The target is the bacterial ATP-dependent Clp protease adapter protein ClpS.

Target sequence: MPDLPDRADDAEVLSETASKLEKPKLYKVLLHNDDFTTMDFVVFILSHVFSRPEAESIAIMLQVHNEGVGVAGIYPYEIATMKADKATNLAKAREFPLLCTIEEE

Starting nanobody, numbered sequentially along the chain: QVQLVESGGGLVQAGDSLRLACAASGITSSIKAYGWFRQAPGKEREYIARITIKDGTTYYADSVKGRYTISRDNAKNTAYLQMNSLKPEDTANYYCAAAIDRKHSRPRPTEIYWGQGTQVTVSS

Here is the predicted structure of the unmutated complex.
Amino acid sequence: MPDLPDRADDAEVLSETASKLEKPKLYKVLLHNDDFTTMDFVVFILSHVFSRPEAESIAIMLQVHNEGVGVAGIYPYEIATMKADKATNLAKAREFPLLCTIEEE
Amino acid sequence: QVQLVESGGGLVQAGDSLRLACAASGITSSIKAYGWFRQAPGKEREYIARITIKDGTTYYADSVKGRYTISRDNAKNTAYLQMNSLKPEDTANYYCAAAIDRKHSRPRPTEIYWGQGTQVTVSS
């Protein structure tokens, strides 16, 4: 099965071909540790909202827990906003205070 | 297992300060963090501050950053929330929470205990 390239790979290709044109901007979606959102929920969000494989979801969850912040994914602005909003709404539904922020790559 | 009792709420004027306390009792040795949340009528609960027990690392929501200070006294099993420059928008029921990690679980589940809340009302 051919996998679609990572959006980071897409940005690299576009950067090479568009050296004289404006590059598309990509945004990181960051998850922040709060000590009141369960580890199981963070893994759930990473796999179901950010489409991470289970092993990556656990690794990113541990990064959030141990380092205070982790990158859930990298996307164009509209998609990054939509995914951050979805994660936030799922957290609110379970009364978790999970903070999702977006920053330019 | 852990019980939390908030105190220090009340009615104050805009611009005033108020200090909330959250006293923990029971099996408190497993508490890894205290948090403060607030909920205004008809609004979702807001996470506003947290302090870790081990190293005192803090978090503040943007809505309160610079005006609120969380602290703790580990000998008394008590967390505090100093609230300065209060605004009518800060009117809410304020809840203390304690996060407990059980060391023997894999992954370690977080248990969260809540107090009953203390009302803060800020009049203009």
């Amino acid at each position: 099965m051919p996998d679609l390239p990572d959006r980071a790979d897409d940005a690299e290709v576009l950067s090479e071909t568009a050296s004289k044109l404006e590059k598309p901007k990509l945004y990181k979606v960051l998850l922040h540790n709060d000590d009141f959102t369960t580890m199981d929920f963070v893994v759930f969000i990473l796999s179901h909202v950010f489409s991470r494989p289970e092993a990556e979801s656990i690794a990113i969850m541990l990064q959030v827990h141990n380092e205070g912040v982790g990158v859930a994914g990298i996307y164009p602005y509209e998609i990054a906003t939509m995914k951050a909003d979805k994660a936030t709404n799922l957290a609110k539904a379970r009364e978790f205070p999970l903070l999702c922020t977006i920053e330019e790559e | 297992q852990v019980q939390l009792v908030e105190s220090g709420g009340g009615l104050v004027q805009a611009g005033d300060s108020l200090r909330l306390a959250c006293a923990a009792s029971g099996i408190t040795s497993s508490i890894k963090a205290y948090g403060w949340f607030r909920q205004a009528p008809g609004k979702e609960r807001e996470y506003i501050a947290r302090i870790t027990i081990k190293d005192g690392t803090t978090y503040y929501a943007d809505s309160v950053k610079g005006r609120y200070t969380i602290s703790r006294d580990n000998a008394k099993n008590t967390a505090y929330l100093q609230m300065n420059s209060l605004k009518p928008e800060d009117t809410a029921n304020y809840y203390c929470a304690a996060a407990i990690d059980r060391k023997h679980s894999r992954p370690r589940p977080t248990e969260i205990y809540w107090g009953q809340g203390t009302q803060v009302t800020v009049s203009s």

Nothing here rests on measurement; every structure and every effect on binding is predicted.

The first variant changes binder aspartate 101 to isoleucine, proline 107 to tyrosine and threonine 110 to serine, all in CDR3. The model suggests that together they leave affinity higher than before. The starting nanobody has no reliable placement, whereas now its Tyr107 lies against the target's helical Met39, Val43, Ile58 and Met61 and hydrogen-bonds to Asp40. Binder Ile101 meets target His65, and binder Ser110 grazes target Thr37, Thr38 and Met39. Covering that hydrophobic patch plausibly helps, though no single mutation can take the credit. All three carry forward as the running best.

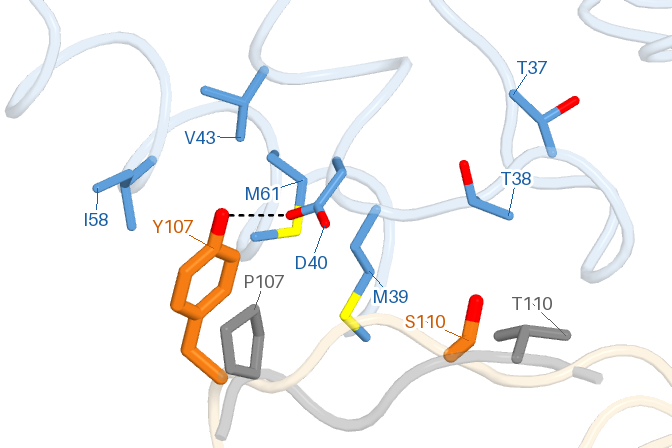
Proline 107 to tyrosine and threonine 110 to serine (old side chains gray, new orange), with target residues including Met39, Asp40 and Met61 in blue. These views use one predicted model apiece and draw its polar contacts as dashes; the text counts only contacts that most of the models share.

Introducing tyrosine 107 to phenylalanine into the binder is predicted to lower its affinity. The ring that covers the hydrophobic patch remains, yet the pose becomes uncertain. Only the hydroxyl is missing, which suggests that its hydrogen bond to target Asp40 helps position the loop.

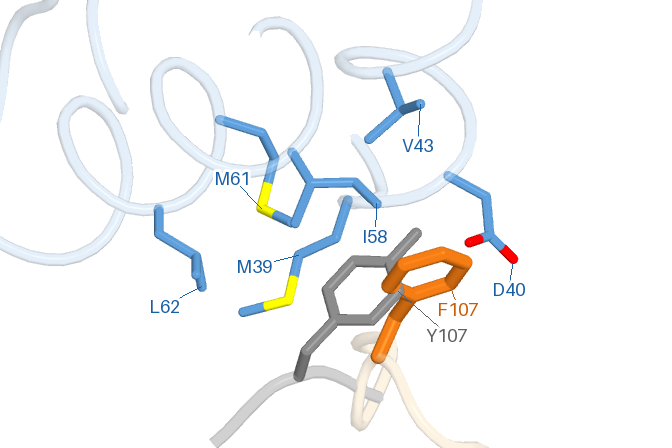
Tyrosine 107 to phenylalanine beside target Met39, Asp40, Val43, Ile58 and Met61.

If glycine 35 in the binder's CDR1 is mutated to aspartate, predicted binding is far poorer. The glycine only brushes target Phe36, and with aspartate no dependable pose emerges. A carboxylate probably fits badly beside that aromatic ring and the target's acidic Asp34 and Asp35.

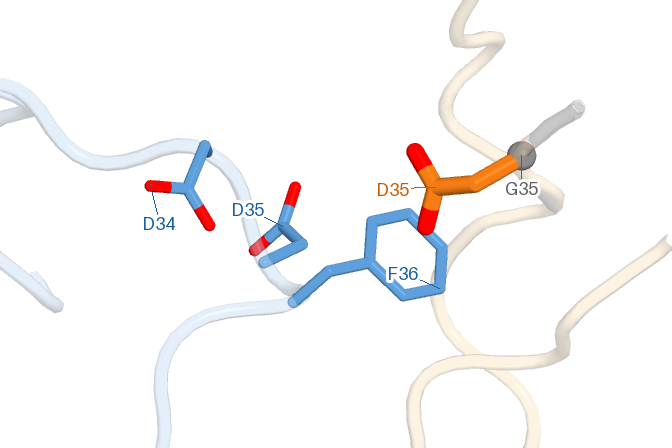
Glycine 35 to aspartate, laid onto the earlier pose, with target Asp34, Asp35 and Phe36.

If serine 110 is changed to tyrosine, the nanobody is expected to bind worse. The small serine skims target Thr37, Thr38 and Met39, while the tyrosine variant has no settled placement, perhaps because the ring cannot fit against that stretch.

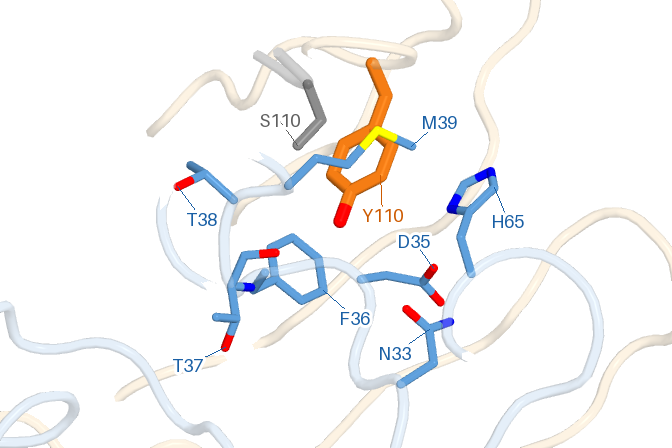
Serine 110 to tyrosine, laid onto the earlier pose, near target Thr37, Thr38, Met39 and His65.

Versus the running best, a variant combining glycine 35 to valine, isoleucine 101 to asparagine and isoleucine 112 to histidine is predicted to be a much weaker binder. The two CDR3 isoleucines rest on target His65 and Phe36, respectively, and the variant cannot be placed reliably. More polar side chains there, or added bulk at binder position 35, could each be responsible.

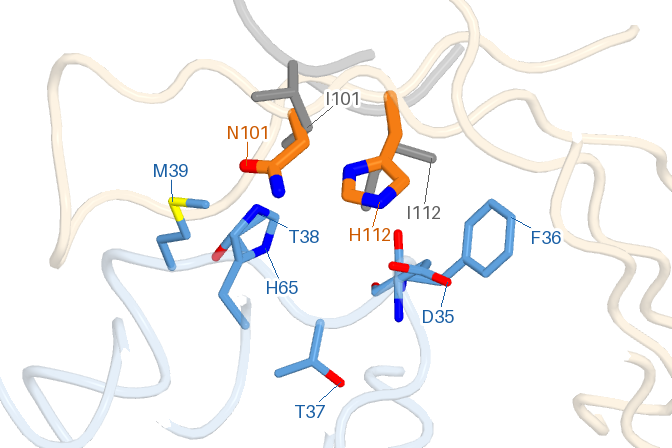
Isoleucine 112 to histidine and isoleucine 101 to asparagine, laid onto the earlier pose, near target Phe36 and His65.

The model suggests that binder glycine 35 to tyrosine leaves affinity far lower than before. An aromatic ring might in principle stack with target Phe36, but the glycine's light contact gives way to an undefined pose. There is probably no room for a second ring.

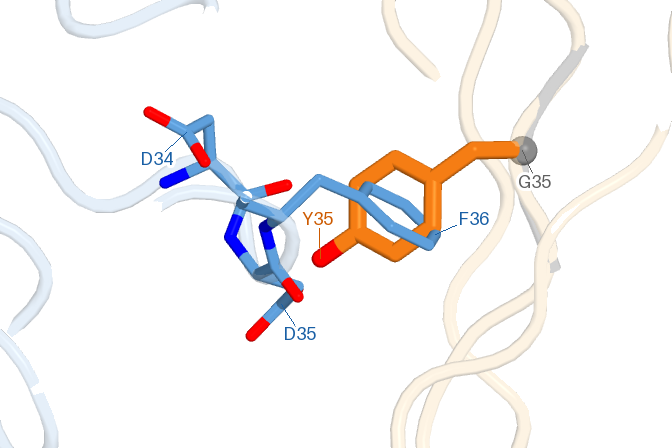
Glycine 35 to tyrosine, laid onto the earlier pose, with target Asp34, Asp35 and Phe36.

Introducing lysine 32 to threonine into the binder's CDR1 lowers its computed affinity. The lysine forms a salt bridge with target Asp35, and both leans on and hydrogen-bonds to target His65. Short, neutral threonine presumably cannot replace those interactions, and the placement becomes doubtful.

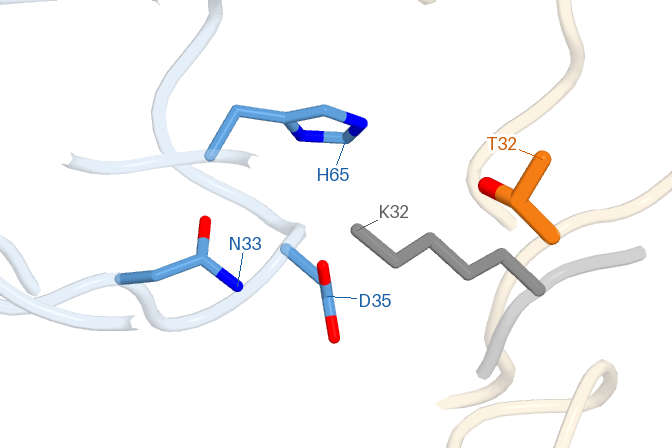
Lysine 32 to threonine beside target Asn33, Asp35 and His65.

If proline 109 in the binder's CDR3 is mutated to glycine, the model expects better binding. The proline sits against target Asp40, whereas the glycine merely grazes target Met39, so direct contacts do not explain the gain. A freer backbone may let the loop settle more comfortably. Gly109 joins the running best.

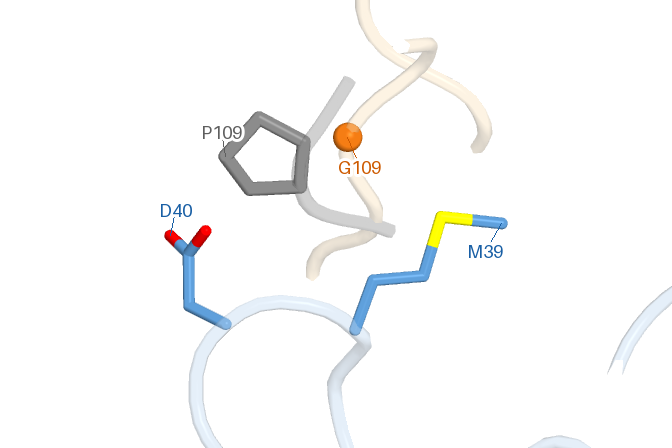
Proline 109 to glycine beside target Met39 and Asp40.

If isoleucine 112 is changed to valine, the nanobody is predicted to bind far worse. Both side chains lie against target Phe36, so the contacts offer no clear explanation. Valine is one carbon smaller and may fill the space beside the ring less snugly.

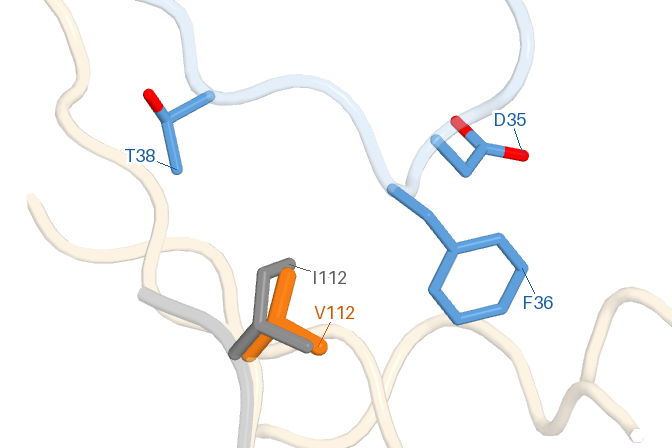
Isoleucine 112 to valine beside target Asp35, Phe36 and Thr38.

Versus the running best, the CDR3 variant arginine 106 to glycine is modelled as the stronger binder. It gives up a salt bridge with target Glu54, and the glycine makes no lasting contact, but binder Ser110 and Ile112 both gain packing against target Thr38. The loop seems to seat better, enough to outweigh the lost ion pair. Gly106 is carried forward.

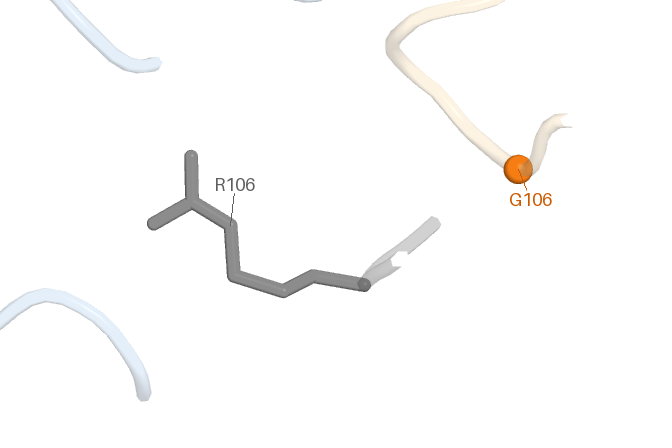
Arginine 106 to glycine, with the old binder laid onto the new pose and no target residue close enough to draw.

The model suggests that alanine 99 to tyrosine, in the binder's CDR3, leaves affinity much lower. The alanine's methyl group sits directly against target Phe36. With tyrosine there is no convincing pose, probably because it claims the space that the target's ring needs.

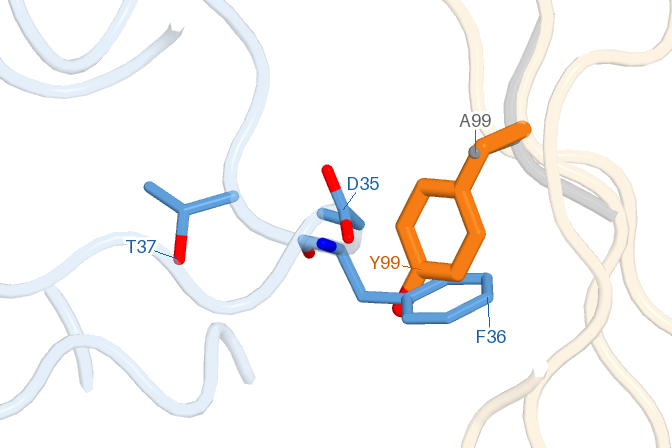
Alanine 99 to tyrosine, laid onto the earlier pose, with target Asp35, Phe36 and Thr37.

Introducing glycine 35 to serine into the binder sharply lowers its predicted affinity. Even this small, neutral side chain next to target Phe36 leaves the pose unresolved. The glycine's value may be the room it leaves, or a backbone shape it permits.

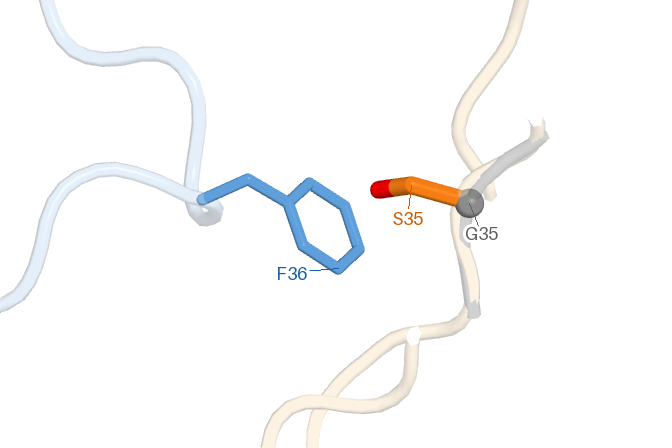
Glycine 35 to serine, laid onto the earlier pose, with target Phe36.

If binder alanine 99 is mutated to leucine, binding is expected to be far poorer. Leucine would suit the alanine's partner, target Phe36, chemically, yet the complex is no longer well defined. Taken with the tyrosine result, this points to size as the problem.

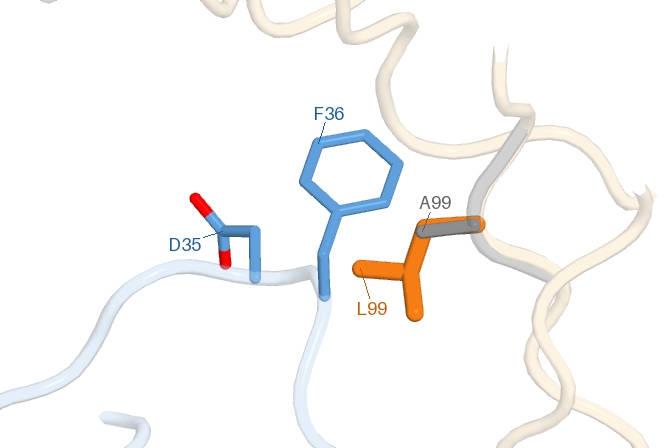
Alanine 99 to leucine, laid onto the earlier pose, with target Asp35 and Phe36.

If isoleucine 112 is changed to proline, the nanobody is computed to bind much worse. Proline still meets target Phe36 and Thr38, and binder Lys32 and Ala99 gain contacts with target Asp35, including a salt bridge from the lysine. However, binder Tyr107 loses its packing against target Asp40 and Val43, as does binder Ser110 against target Thr38. Proline's constrained backbone probably shifts the rest of CDR3.

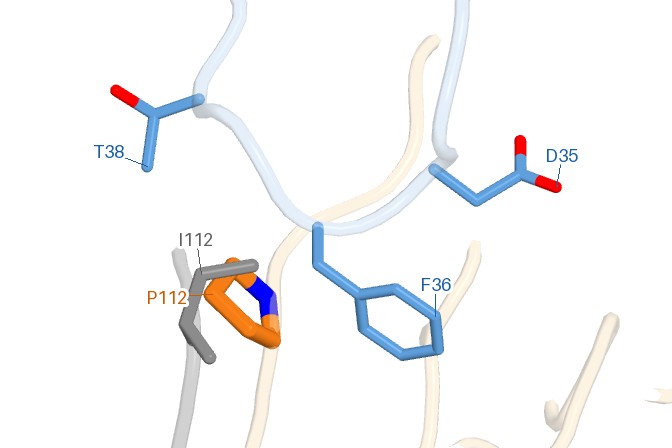
Isoleucine 112 to proline beside target Asp35, Phe36 and Thr38.

Versus the running best, a variant with tyrosine 34 to arginine in CDR1, tyrosine 107 to isoleucine and serine 110 to glutamate is predicted to be a far weaker binder. Binder Arg34 still just brushes target Phe36, and Glu110 keeps the serine's contacts with target Thr38 and Met39, but Ile107 loses the tyrosine's hold on the helical patch. Binder Ile112 also leaves target Thr38. New packing of binder Ala33 against target Asp35, and a salt bridge from binder Glu44 to target Lys92, do not compensate. Losing the ring at 107 is a plausible cause, though this variant does not isolate it.

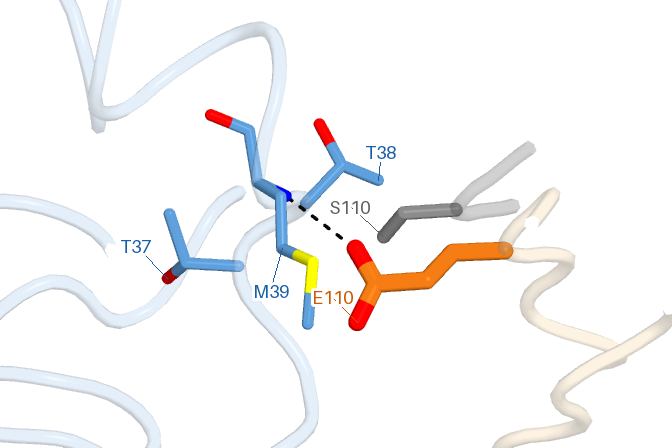
Serine 110 to glutamate beside target Thr37, Thr38 and Met39.

The model suggests that binder serine 110 to isoleucine leaves affinity far lower. The serine nestles against target Thr38 and Met39 and hydrogen-bonds to the latter's backbone; with isoleucine, no trustworthy pose remains. Like the tyrosine ring, a branched side chain may be too bulky so near the target's main chain.

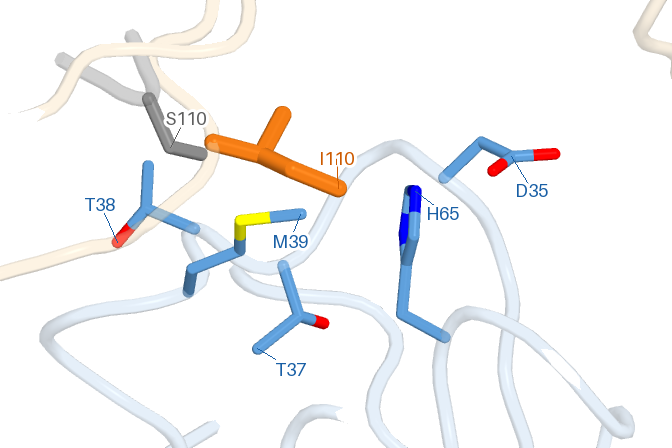
Serine 110 to isoleucine, laid onto the earlier pose, near target Thr37, Thr38 and Met39.

Introducing alanine 33 to serine, alanine 97 to threonine and isoleucine 101 to leucine into the binder greatly lowers its modelled affinity. The alanines, in CDR1 and CDR3, both touch target Phe36, while the isoleucine by now rests on target Met39. The variant has no clear placement. Larger, polar groups around the ring could be the cause, but the three effects cannot be separated.

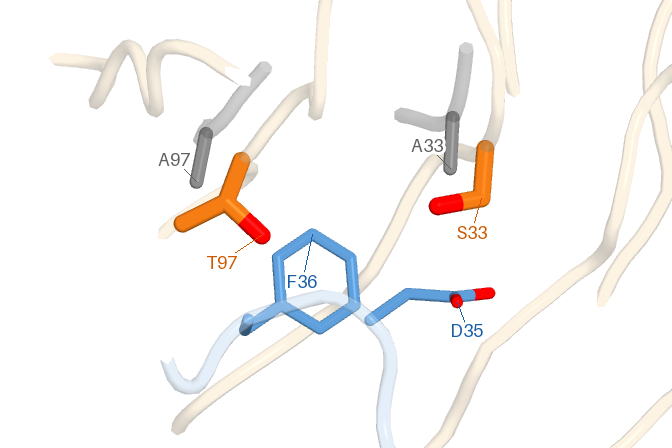
Alanine 33 to serine and alanine 97 to threonine beside target Asp35 and Phe36.

If binder glycine 35 is mutated to isoleucine, predicted binding is much poorer. The glancing contact with target Phe36 again gives way to an uncertain pose. A hydrophobic side chain thus fares like the charged, aromatic and small polar ones, consistent with a need for empty space here.

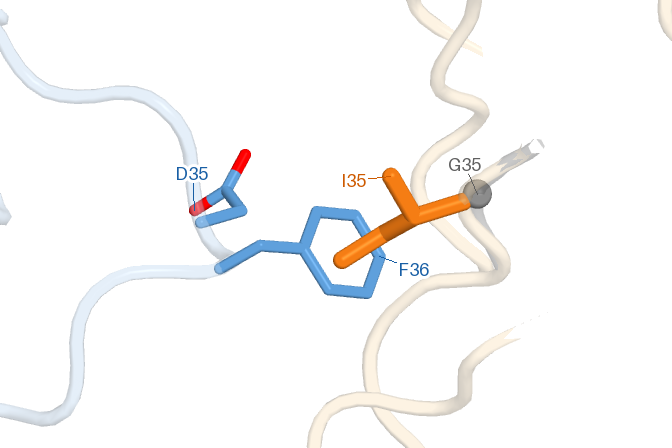
Glycine 35 to isoleucine, laid onto the earlier pose, with target Asp35 and Phe36.

The best design overall combines aspartate 101 to isoleucine, arginine 106 to glycine, proline 107 to tyrosine, proline 109 to glycine and threonine 110 to serine. It is predicted to bind far better than the start, with a confidently modelled interface.

Final sequence: QVQLVESGGGLVQAGDSLRLACAASGITSSIKAYGWFRQAPGKEREYIARITIKDGTTYYADSVKGRYTISRDNAKNTAYLQMNSLKPEDTANYYCAAAIIRKHSGYRGSEIYWGQGTQVTVSS

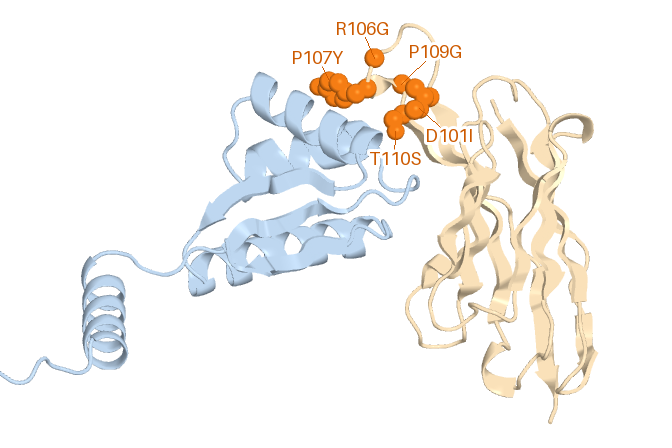
The final complex, with the target pale blue, the binder pale orange and side chains that differ from the start as orange spheres.

The predictions favor a binder that cradles the target's loop residue Phe36. Binder Ala33, Ala97 and Ala99 offer small nonpolar surfaces, Gly35 appears to leave room, and Phe37, Tyr47, Arg50 and Ile112 also press against the ring. Nearby, binder Arg50 and Arg45 form salt bridges with target Asp35 and Glu95, respectively, and binder Tyr47 hydrogen-bonds to the backbone of target Asp34, though no variant tests these three.

On the target's helical patch of Met39, Val43, Ile58 and Met61, the predictions favor tyrosine at binder position 107, with Ile101 alongside and a small, polar Ser110 against the backbone of target Met39. Glycines at binder positions 106 and 109 are preferred even at the cost of direct contacts. Binder Lys32 is preferred to threonine, although it is not among the final design's main contacts. The changes to avoid in the binder, as modelled, are side chains at 35, larger ones at 99, ringed or branched ones at 110, valine or proline at 112, and loss of the hydroxyl at 107.